Substitutions in a nanobody against a tetratricopeptide repeat protein

The target was a tetratricopeptide repeat protein from Pseudomonadota.

Target sequence: MALSRLQLDRGDANGAIETLQGSAAGAQNSPDYLAFYAALLQRQSRHREAAEQYQAALRLAPQSGVWLMGMGISLQALGRNGEAQEAFRRARASNSLSAELQAFVDQRLRQLQ

Starting nanobody, numbered sequentially along the chain: QVQLVESGGGSVQAGGSLRLSCAASGNTSLLLVMGWFRQAPGKEREGVAALNLVIGITYYADSVKGRFTVSLDNAKNTVYLQMNSLKPEDTALYYCAAGLTFSAERLSNPSDYNYWGQGTQVTVSA

This is the structural model for those sequences.
């Protein structure tokens, strides 16, 4: 954690990712870590890996609407549209999204038919 | 390390427009959110607009919806705030901020931002 945070303060995204991967036992027990890792992977367009890390975070904290939405976005980018629809529906049903995010999720569901 | 430098502030009459720029430098690939805050004399700093850099969702304070637009030029690592139909109540010191937190519901919360610029003054006269 401390080294990854220092690497982030220095803007070393790949180093931060590598440190999080090297701390696998700690990462497995911290859904916040897993979701942050997923977000970094998403920003790098590594959507398969991002979806896997969101799934891992959601196994530890299944009610996060924001992480369900994040997973849905990566699944949609991968062309896994049925799975993306399910993730977006769960995100909306979570009652944990702001009005802006609910509108975004509704728009994505409309795009996915 | 990330450094943020604002520009584009100034004085304008009510109804006018300004475009603020925030150039990010350093290791900007870690940023998950960028946004604009403002602070008027005697008031608390408030979120104005923000952009989630991962999923593209934007936030706008109710007081600026329809008048302000946040956008990103990814090639230049620069976030813009286009401010139209300016009112005297928009007068404030405007800060660019960037963060490492992935939470759309907290795009307006200053504690979710790790890096801040020095601010650029916007003054709107009646």
């Amino acid at each position: 954690m401390a080294l990854s945070r220092l690497q982030l303060d220095r803007g070393d995204a790949n180093g931060a990712i590598e440190t999080l991967q090297g701390s696998a036992a700690g990462a497995q027990n911290s859904p916040d870590y897993l979701a942050f890792y997923a977000a970094l992977l998403q920003r790098q367009s590594r959507h398969r890996e991002a979806a896997e890390q969101y799934q891992a975070a959601l196994r530890l904290a299944p009610q996060s609407g924001v992480w369900l939405m994040g997973m849905g976005i990566s699944l949609q980018a991968l062309g896994r549209n049925g799975e993306a629809q399910e993730a977006f529906r769960r995100a909306r049903a979570s009652n944990s999204l702001s009005a802006e995010l609910q509108a975004f999720v509704d728009q994505r569901l409309r795009q996915l038919q | 390390q990330v450094q943020l430098v604002e520009s584009g502030g100034g004085s304008v009459q009510a109804g006018g427009s300004l475009r603020l720029s925030c150039a990010a430098s350093g290791n900007t690939s870690l940023l998950l959110v960028m946004g604009w805050f403002r602070q008027a004399p005697g008031k608390e700093r408030e979120g104005v607009a923000a952009l989630n850099l991962v999923i593209g969702i934007t936030y706008y304070a109710d007081s600026v919806k329809g008048r302000f637009t946040v956008s990103l030029d990814n090639a230049k690592n620069t976030v813009y705030l286009q401010m139209n139909s300016l009112k005297p109540e928009d007068t404030a010191l405007y800060y660019c901020a960037a963060g490492l937190t992935f939470s759309a519901e907290r795009l307006s919360n200053p504690s979710d931002y790790n890096y801040w610029g020095q601010g650029t003054q916007v003054t709107v006269s009646a």

Every structure and outcome described here was computed, and no binding was measured.

1. The first round applied S29W/L100P/E105D to the starting design, the initial template. In CDR1, Ser29 had a backbone hydrogen bond to target Arg43; in CDR3, Leu100 touched target Leu8, and Glu105 grazed target Ser96 and Ser98. Predicted binding was essentially unchanged, and the template stayed. In a shifted pose, Trp29 reached target Leu8, Ala16, Leu20 and Leu40, Pro100 met target Phe36, and Asp105 had no lasting partner. Gains and losses may have cancelled.

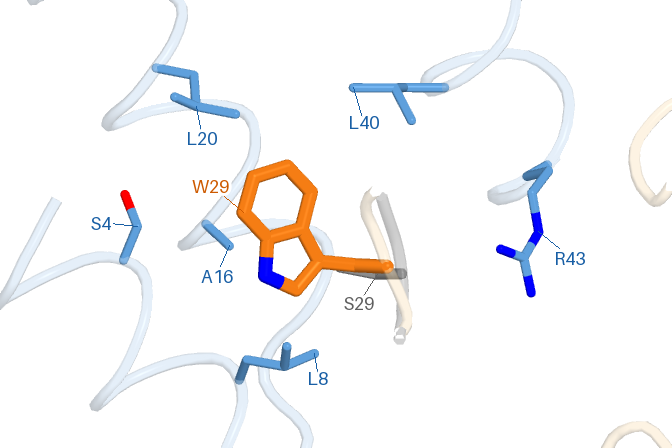
S29W near target Leu8, Ala16 and Leu40, with the old binder laid onto the new pose, the old side chain gray, the new one orange and target residues blue. The close-ups each come from a single predicted structure, whose polar contacts are dashed; some don't hold up in repeat predictions, and the text doesn't count them.

2. S29T/L30M/L53F/V54E spanned CDR1 and CDR2. Ser29 and Leu53 had contacted target Arg43, Leu30 lay against target Leu8, Gly11 and Ala13, and Val54 met target Gln42. The modelled interaction got weaker, and the template was kept. The variant could not be placed reliably, so no contacts were available to explain the loss.

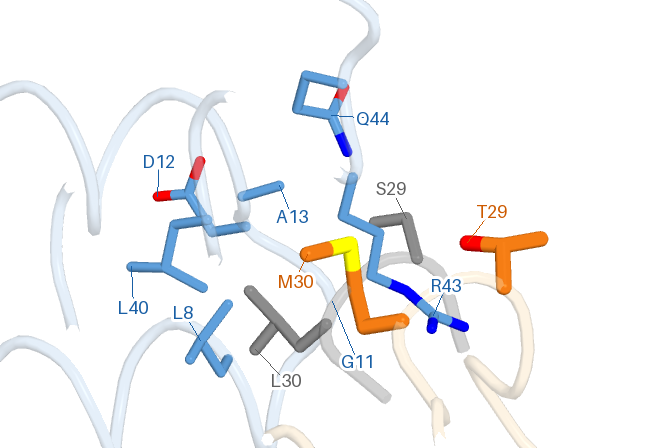
L30M and S29T near target Leu8, Ala13 and Arg43.

3. N27L/L30K/L32Y/L53F replaced Asn27, beside target Gly11, and the leucines facing target Leu8, Phe36 and Arg43, respectively. The set was predicted to impair binding and was dropped. No dependable pose emerged. A charged lysine and a bulky tyrosine might have fitted poorly where leucines had covered nonpolar surface.

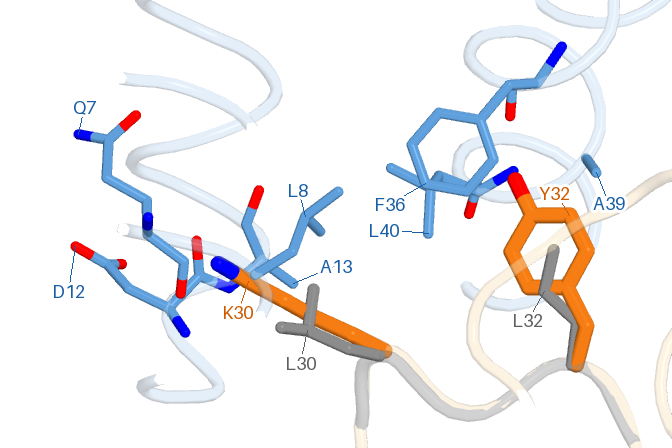
L32Y and L30K near target Leu8, Phe36 and Ala39, with the variant laid onto the earlier pose.

4. L30W/L32S/I57F/Y115L again changed the two CDR1 leucines at target Leu8 and Phe36. It also replaced Ile57, which touched target Leu101 and Phe104, and Tyr115, which hydrogen-bonded to the backbone of target Leu8 and Asp9. Predicted binding weakened, leaving the template in place. The pose was too uncertain to single out any substitution.

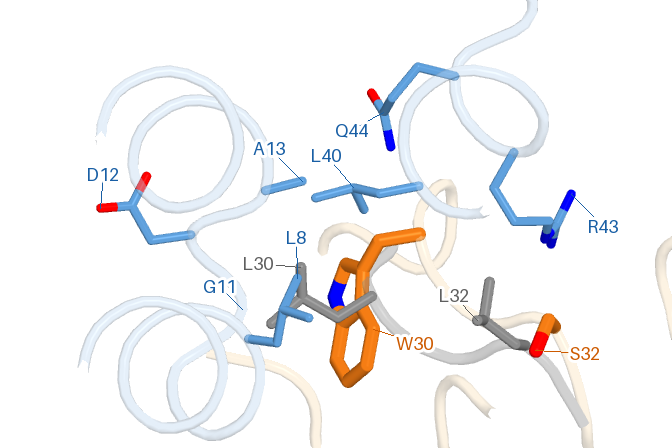
L30W and L32S near target Leu8, Ala13 and Leu40.

5. S29W/R106D changed Ser29, with its backbone bond to target Arg43, and Arg106, a CDR3 residue with no regular partner. The modelled interaction got stronger, and this variant became the template. The binder shifted, setting Trp29 against target Leu8, Ala16 and Leu40 and Tyr59 against target Glu100, while Leu100 left target Leu8. Asp106 made no lasting contact. Burying the indole plausibly helped, although S29W had brought no net gain with different partners in round 1.

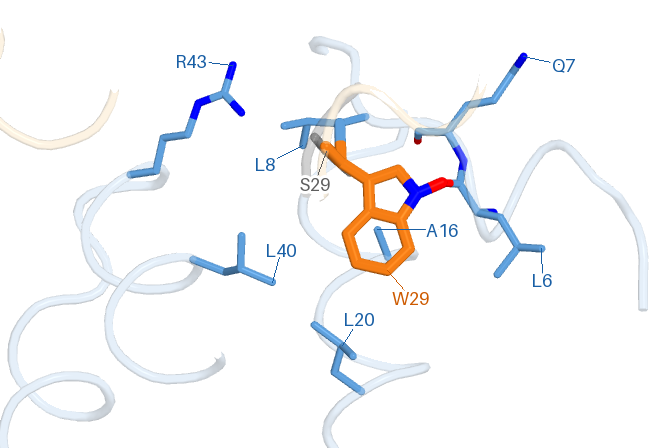
S29W near target Leu8, Ala16 and Leu40, with the old binder laid onto the new pose.

6. S103D/E105D altered CDR3, where Ser103 touched target Val66 and Glu105 now touched target Leu101. The modelled interaction held about level, so neither substitution was adopted. Both aspartates kept those contacts, and Asp105 added a hydrogen bond to target Ser98. That bond may have done little more than replace one to water.

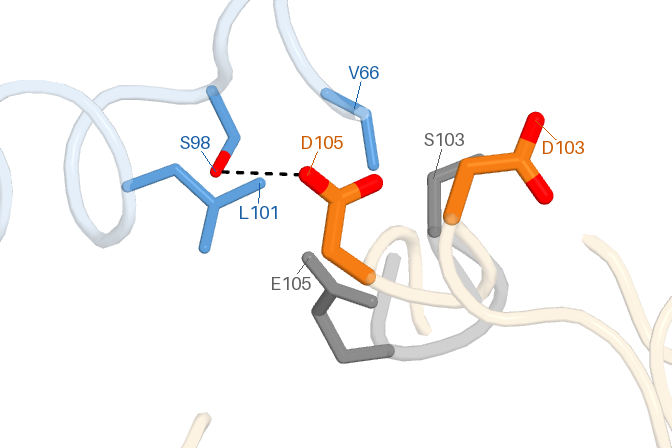
E105D and S103D near target Val66, Ser98 and Leu101.

7. Next came L30I/I55L/S103D. Leu30 now only brushed target Phe36 and Leu40, Ile55 in CDR2 lay loosely by target Met69, Ile73 and Leu101, and Ser103 touched target Val66. The combination was predicted to improve binding and was carried forward. In an altered pose, Ile30 met target Leu8 and Leu55 settled against target Met69 and Ile73. Asp103 hydrogen-bonded to target Trp67, despite lying near the like charge of target Asp32. Closer nonpolar contact probably contributed, but no substitution was isolated.

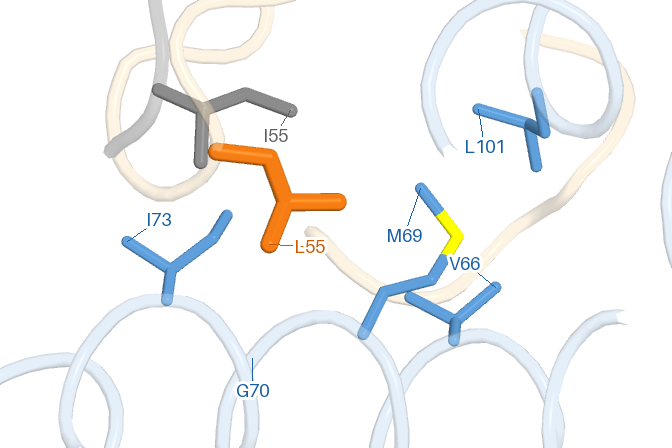
I55L near target Met69, Ile73 and Leu101.

8. L55F/G56S/L100P/E105D followed. Leu55 rested on target Met69 and Ile73, Gly56 had no partner, Leu100 skimmed target Phe36, and Glu105 hydrogen-bonded to target Ser96 and touched target Leu101. The modelled interaction strengthened, giving a new template. Phe55 spread across target Val66, Met69, Gly70 and Ile73, and Pro100 closed on target Phe36. Ser56 remained free, and Asp105 made only slight contact. The ring may have filled the space over the target's glycine better than leucine had.

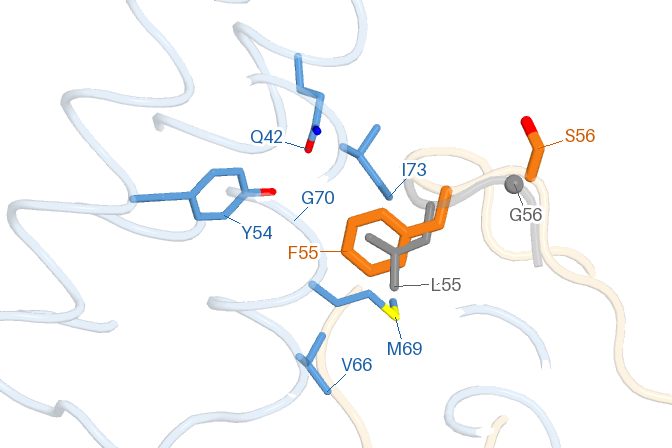
L55F and G56S near target Val66, Met69, Gly70 and Ile73.

9. W29Y/D103E replaced Trp29, which covered target Leu8, Gly11 to Ala13, Ala16 and Leu40, and Asp103, bonded to target Trp67. Predicted binding hardly moved, and the template stood. Tyr29 lost target Leu40 but hydrogen-bonded to the backbone of target Leu8 and Gly11. Glu103 traded its hydrogen bond for a salt bridge with target Arg5. These exchanges suggested that either aromatic ring could serve at position 29.

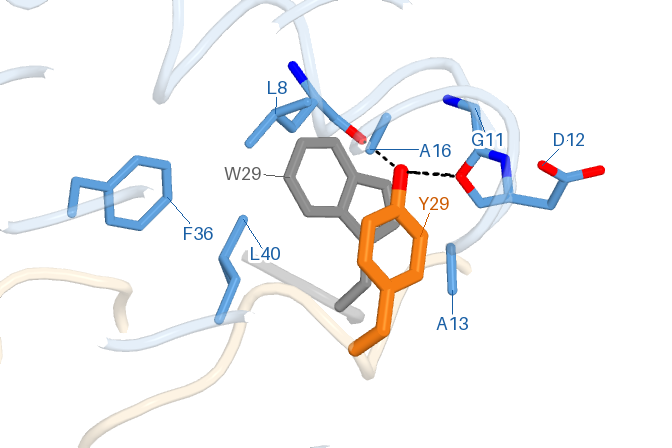
W29Y near target Leu8, Gly11, Ala16 and Leu40.

10. L31F/L53F changed two leucines at target Arg43, Leu31 bonding to it through the backbone and Leu53 lying against it. The modelled interaction became much weaker, and the pair was discarded. Phe31 kept the backbone bond, but Phe53 scarcely reached the arginine. Trp29 also lost target Leu8, and Val54 lost target Ala39. The larger rings may have unsettled the neighbouring loops.

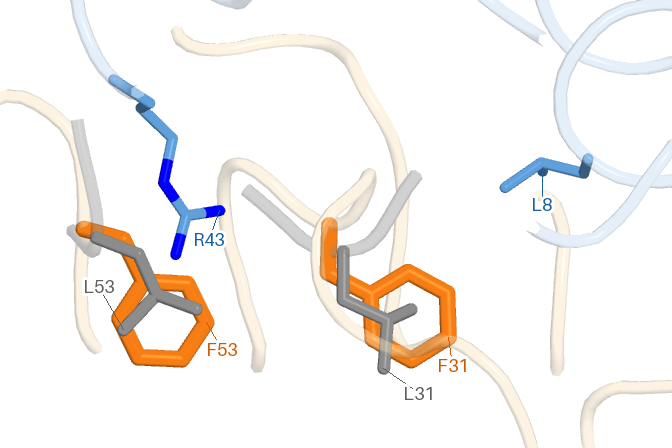
L31F and L53F near target Leu8 and Arg43.

11. In N27Y/L32I/L53E, the original Asn27 hydrogen-bonded to the backbone of target Leu8, Leu32 touched target Phe36 and Arg43, and Leu53 lay along the same arginine. These substitutions were predicted to impair binding severely and were not kept. With no credible pose the cause remained open, but offering the target's arginine an opposite charge had not sufficed.

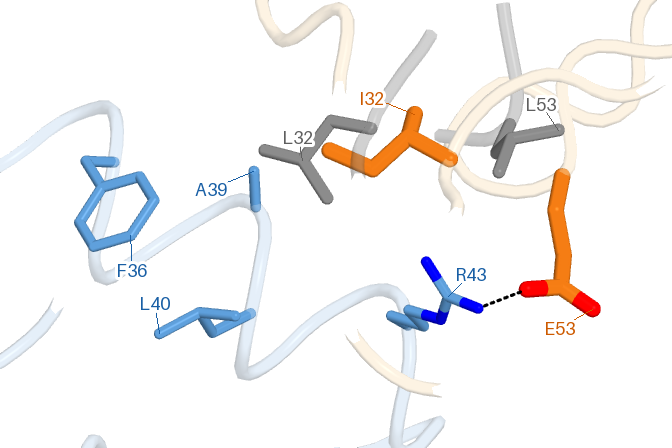
L32I and L53E near target Phe36, Ala39 and Arg43.

12. F55I/F102R/D105S replaced Phe55, on the target patch around Met69, and Phe102, set among target Ala35, Ala39, Tyr54 and Trp67, along with Asp105, which grazed target Ser96 and Ser98. Predicted binding fell sharply, and the template was retained. The binder moved, leaving Ile55 on target Phe104. Arg102 formed a salt bridge with target Asp32, and Ser105 hydrogen-bonded to target Ser98. These polar links apparently could not replace the buried rings.

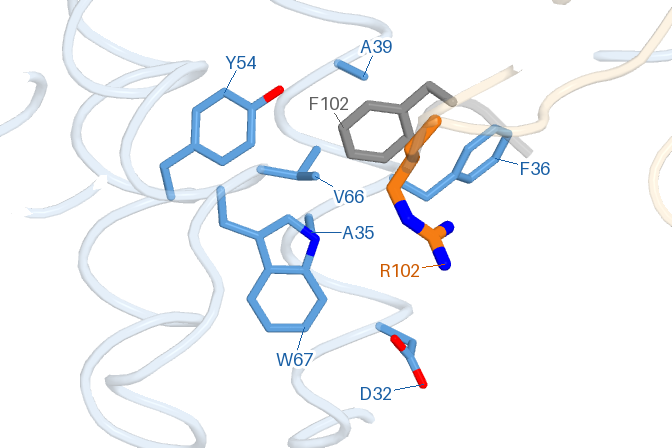
F102R near target Asp32, Ala35, Tyr54 and Trp67.

13. V54Y/F55L/T101I/F102M changed the same two phenylalanines, together with Val54, against target Ala39 and Gln42, and Thr101, which brushed target Met1. The modelled interaction was far weaker, and the variant was set aside. The binder's Tyr54 added target Arg43, but Leu55 lost target Val66 and Gly70, Met102 lost target Tyr54 and Trp67, and Ile101 had no partner. Asp103 also let go of target Trp67. Nonpolar character alone seemed insufficient to replace the rings.

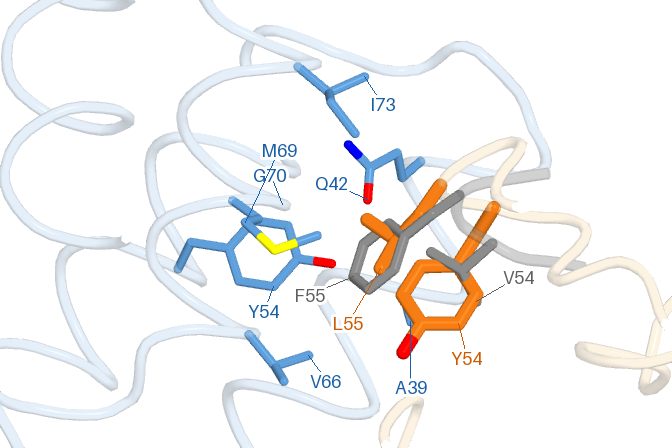
F55L and V54Y near target Ala39, Gln42, Met69 and Ile73.

14. W29S/F55I restored two starting residues in place of Trp29, on the target surface around Leu8, and Phe55, around target Met69. The pair was predicted to impair binding greatly, so the template stayed. In a displaced pose, Ser29 only skimmed target Leu40 and Arg43, while Ile55 held just target Met69 and Ile73. Reduced nonpolar coverage was the likely cause, though the share of each position was unknown.

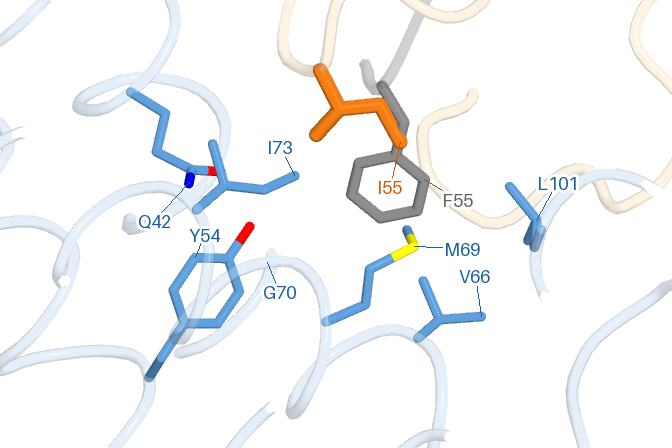
F55I near target Val66, Met69, Gly70 and Ile73.

15. V33I/D105Y replaced Val33, a CDR1 residue without regular target contact, and Asp105, at the fringe of target Ser96 and Ser98. The modelled interaction grew stronger, and both entered the template. Tyr105 lay along the target loop of Ser96, Leu97 and Ser98, with a backbone hydrogen bond to the last, while Trp29 gained target Phe36. The tyrosine's broad surface offered the likelier explanation, although Ile33, still without a partner, could have acted indirectly.

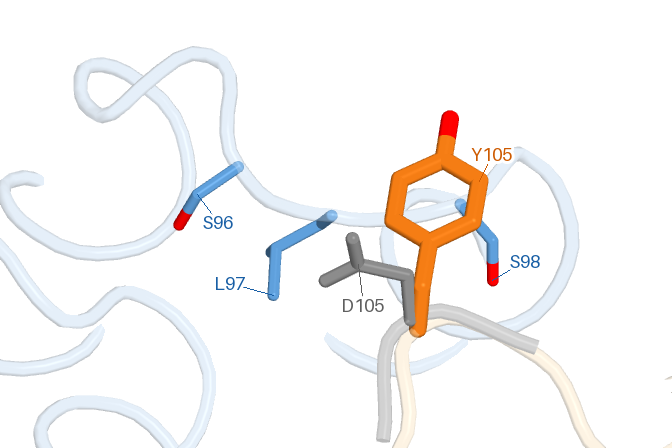
D105Y near target Ser96, Leu97 and Ser98.

16. L31I/L53F returned to Leu31, backbone-bonded to target Arg43, and Leu53, which lay against that residue. Predicted binding weakened, and neither substitution was taken up. Ile31 and Phe53 both preserved their predecessors' interactions, so the contacts did not explain the decline.

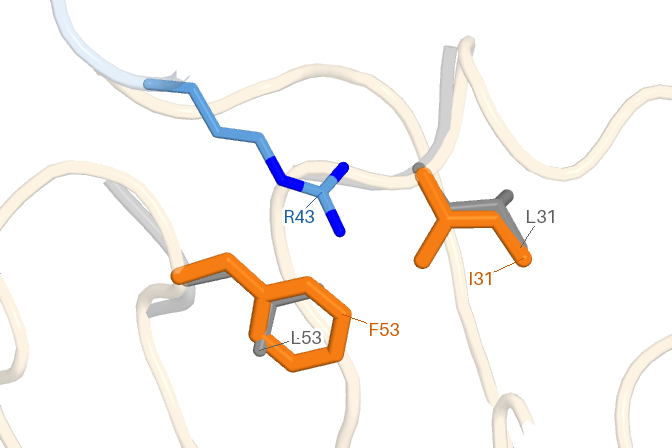
L31I and L53F near target Arg43.

17. W29S/L53R/F102W/D106E altered Trp29 around target Leu8 and Phe36, Leu53 at target Arg43, Phe102 by target Tyr54 and Trp67, and Asp106, just within reach of target Ser98. The modelled interaction weakened greatly, and the template remained. No trustworthy pose was obtained. Loss of the indole at 29, repulsion between arginines and crowding at 102 were all possible causes.

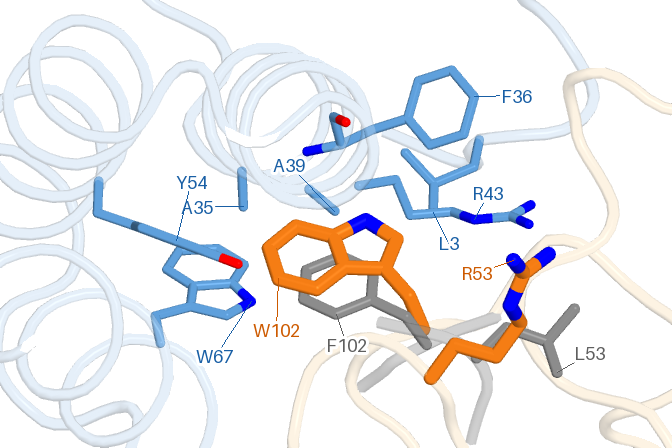
F102W and L53R near target Arg43, Tyr54 and Trp67, with the variant laid onto the earlier pose.

18. F55I/Y105D changed Phe55, over target Val66, Met69, Gly70 and Ile73, and Tyr105, along target Ser96 to Ser98. The pair was predicted to impair binding substantially and was rejected. As the pose shifted, Ile55 gained target Phe104 but lost target Val66 and Gly70, and Asp105 only grazed target Ser98 and Leu101. Trp29 and Phe102 lost contacts too, suggesting that the replaced rings had helped seat the whole binder.

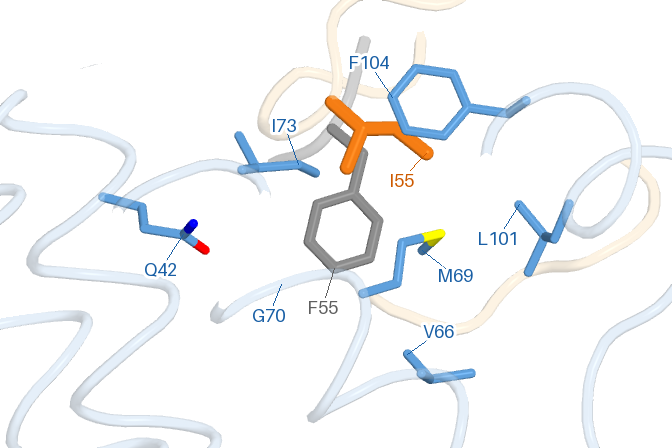
F55I near target Val66, Met69, Ile73 and Phe104.

The best design was the template from round 15, which differed from the start by S29W/L30I/V33I/I55F/G56S/L100P/S103D/E105Y/R106D. Its predicted binding was much stronger than the starting design's, although its interface was modelled with only moderate confidence.

Final sequence: QVQLVESGGGSVQAGGSLRLSCAASGNTWILLIMGWFRQAPGKEREGVAALNLVFSITYYADSVKGRFTVSLDNAKNTVYLQMNSLKPEDTALYYCAAGPTFDAYDLSNPSDYNYWGQGTQVTVSA

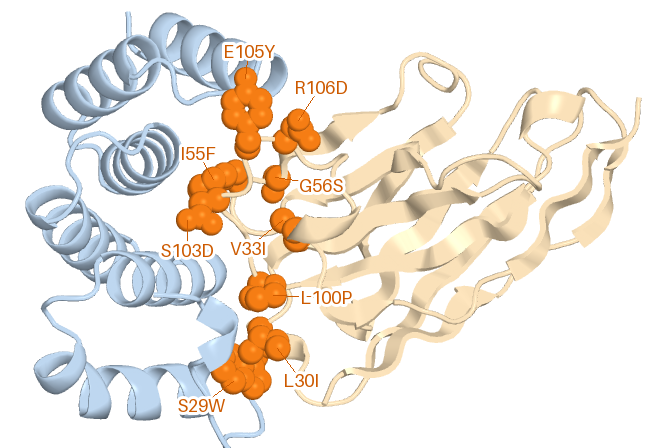
The whole final complex, with the target pale blue, the binder pale orange and side chains that differ from the start as orange spheres.

The predictions favored a binder that laid aromatic rings from each CDR on this largely nonpolar surface. Position 29 suited tryptophan, or possibly tyrosine, against target Leu8 and Ala16. Position 55 suited phenylalanine over target Val66, Met69, Gly70 and Ile73, and position 102 suited phenylalanine among target Ala35, Ala39, Tyr54 and Trp67. Position 105 suited tyrosine along target Ser96 to Ser98.

Around these, the models favored keeping the binder's aliphatic Leu31, Leu32, Leu53 and Val54 near target Arg43, which also hydrogen-bonded to framework Asn74, and Ile57 against target Leu101 and Phe104. An acidic residue was tolerated at 103. The changes to avoid were replacing the rings with smaller or charged side chains, enlarging Phe102, altering Leu32, and putting a ring or a charge at 53. Because no substitution was tried alone, each preference remained an inference from combinations.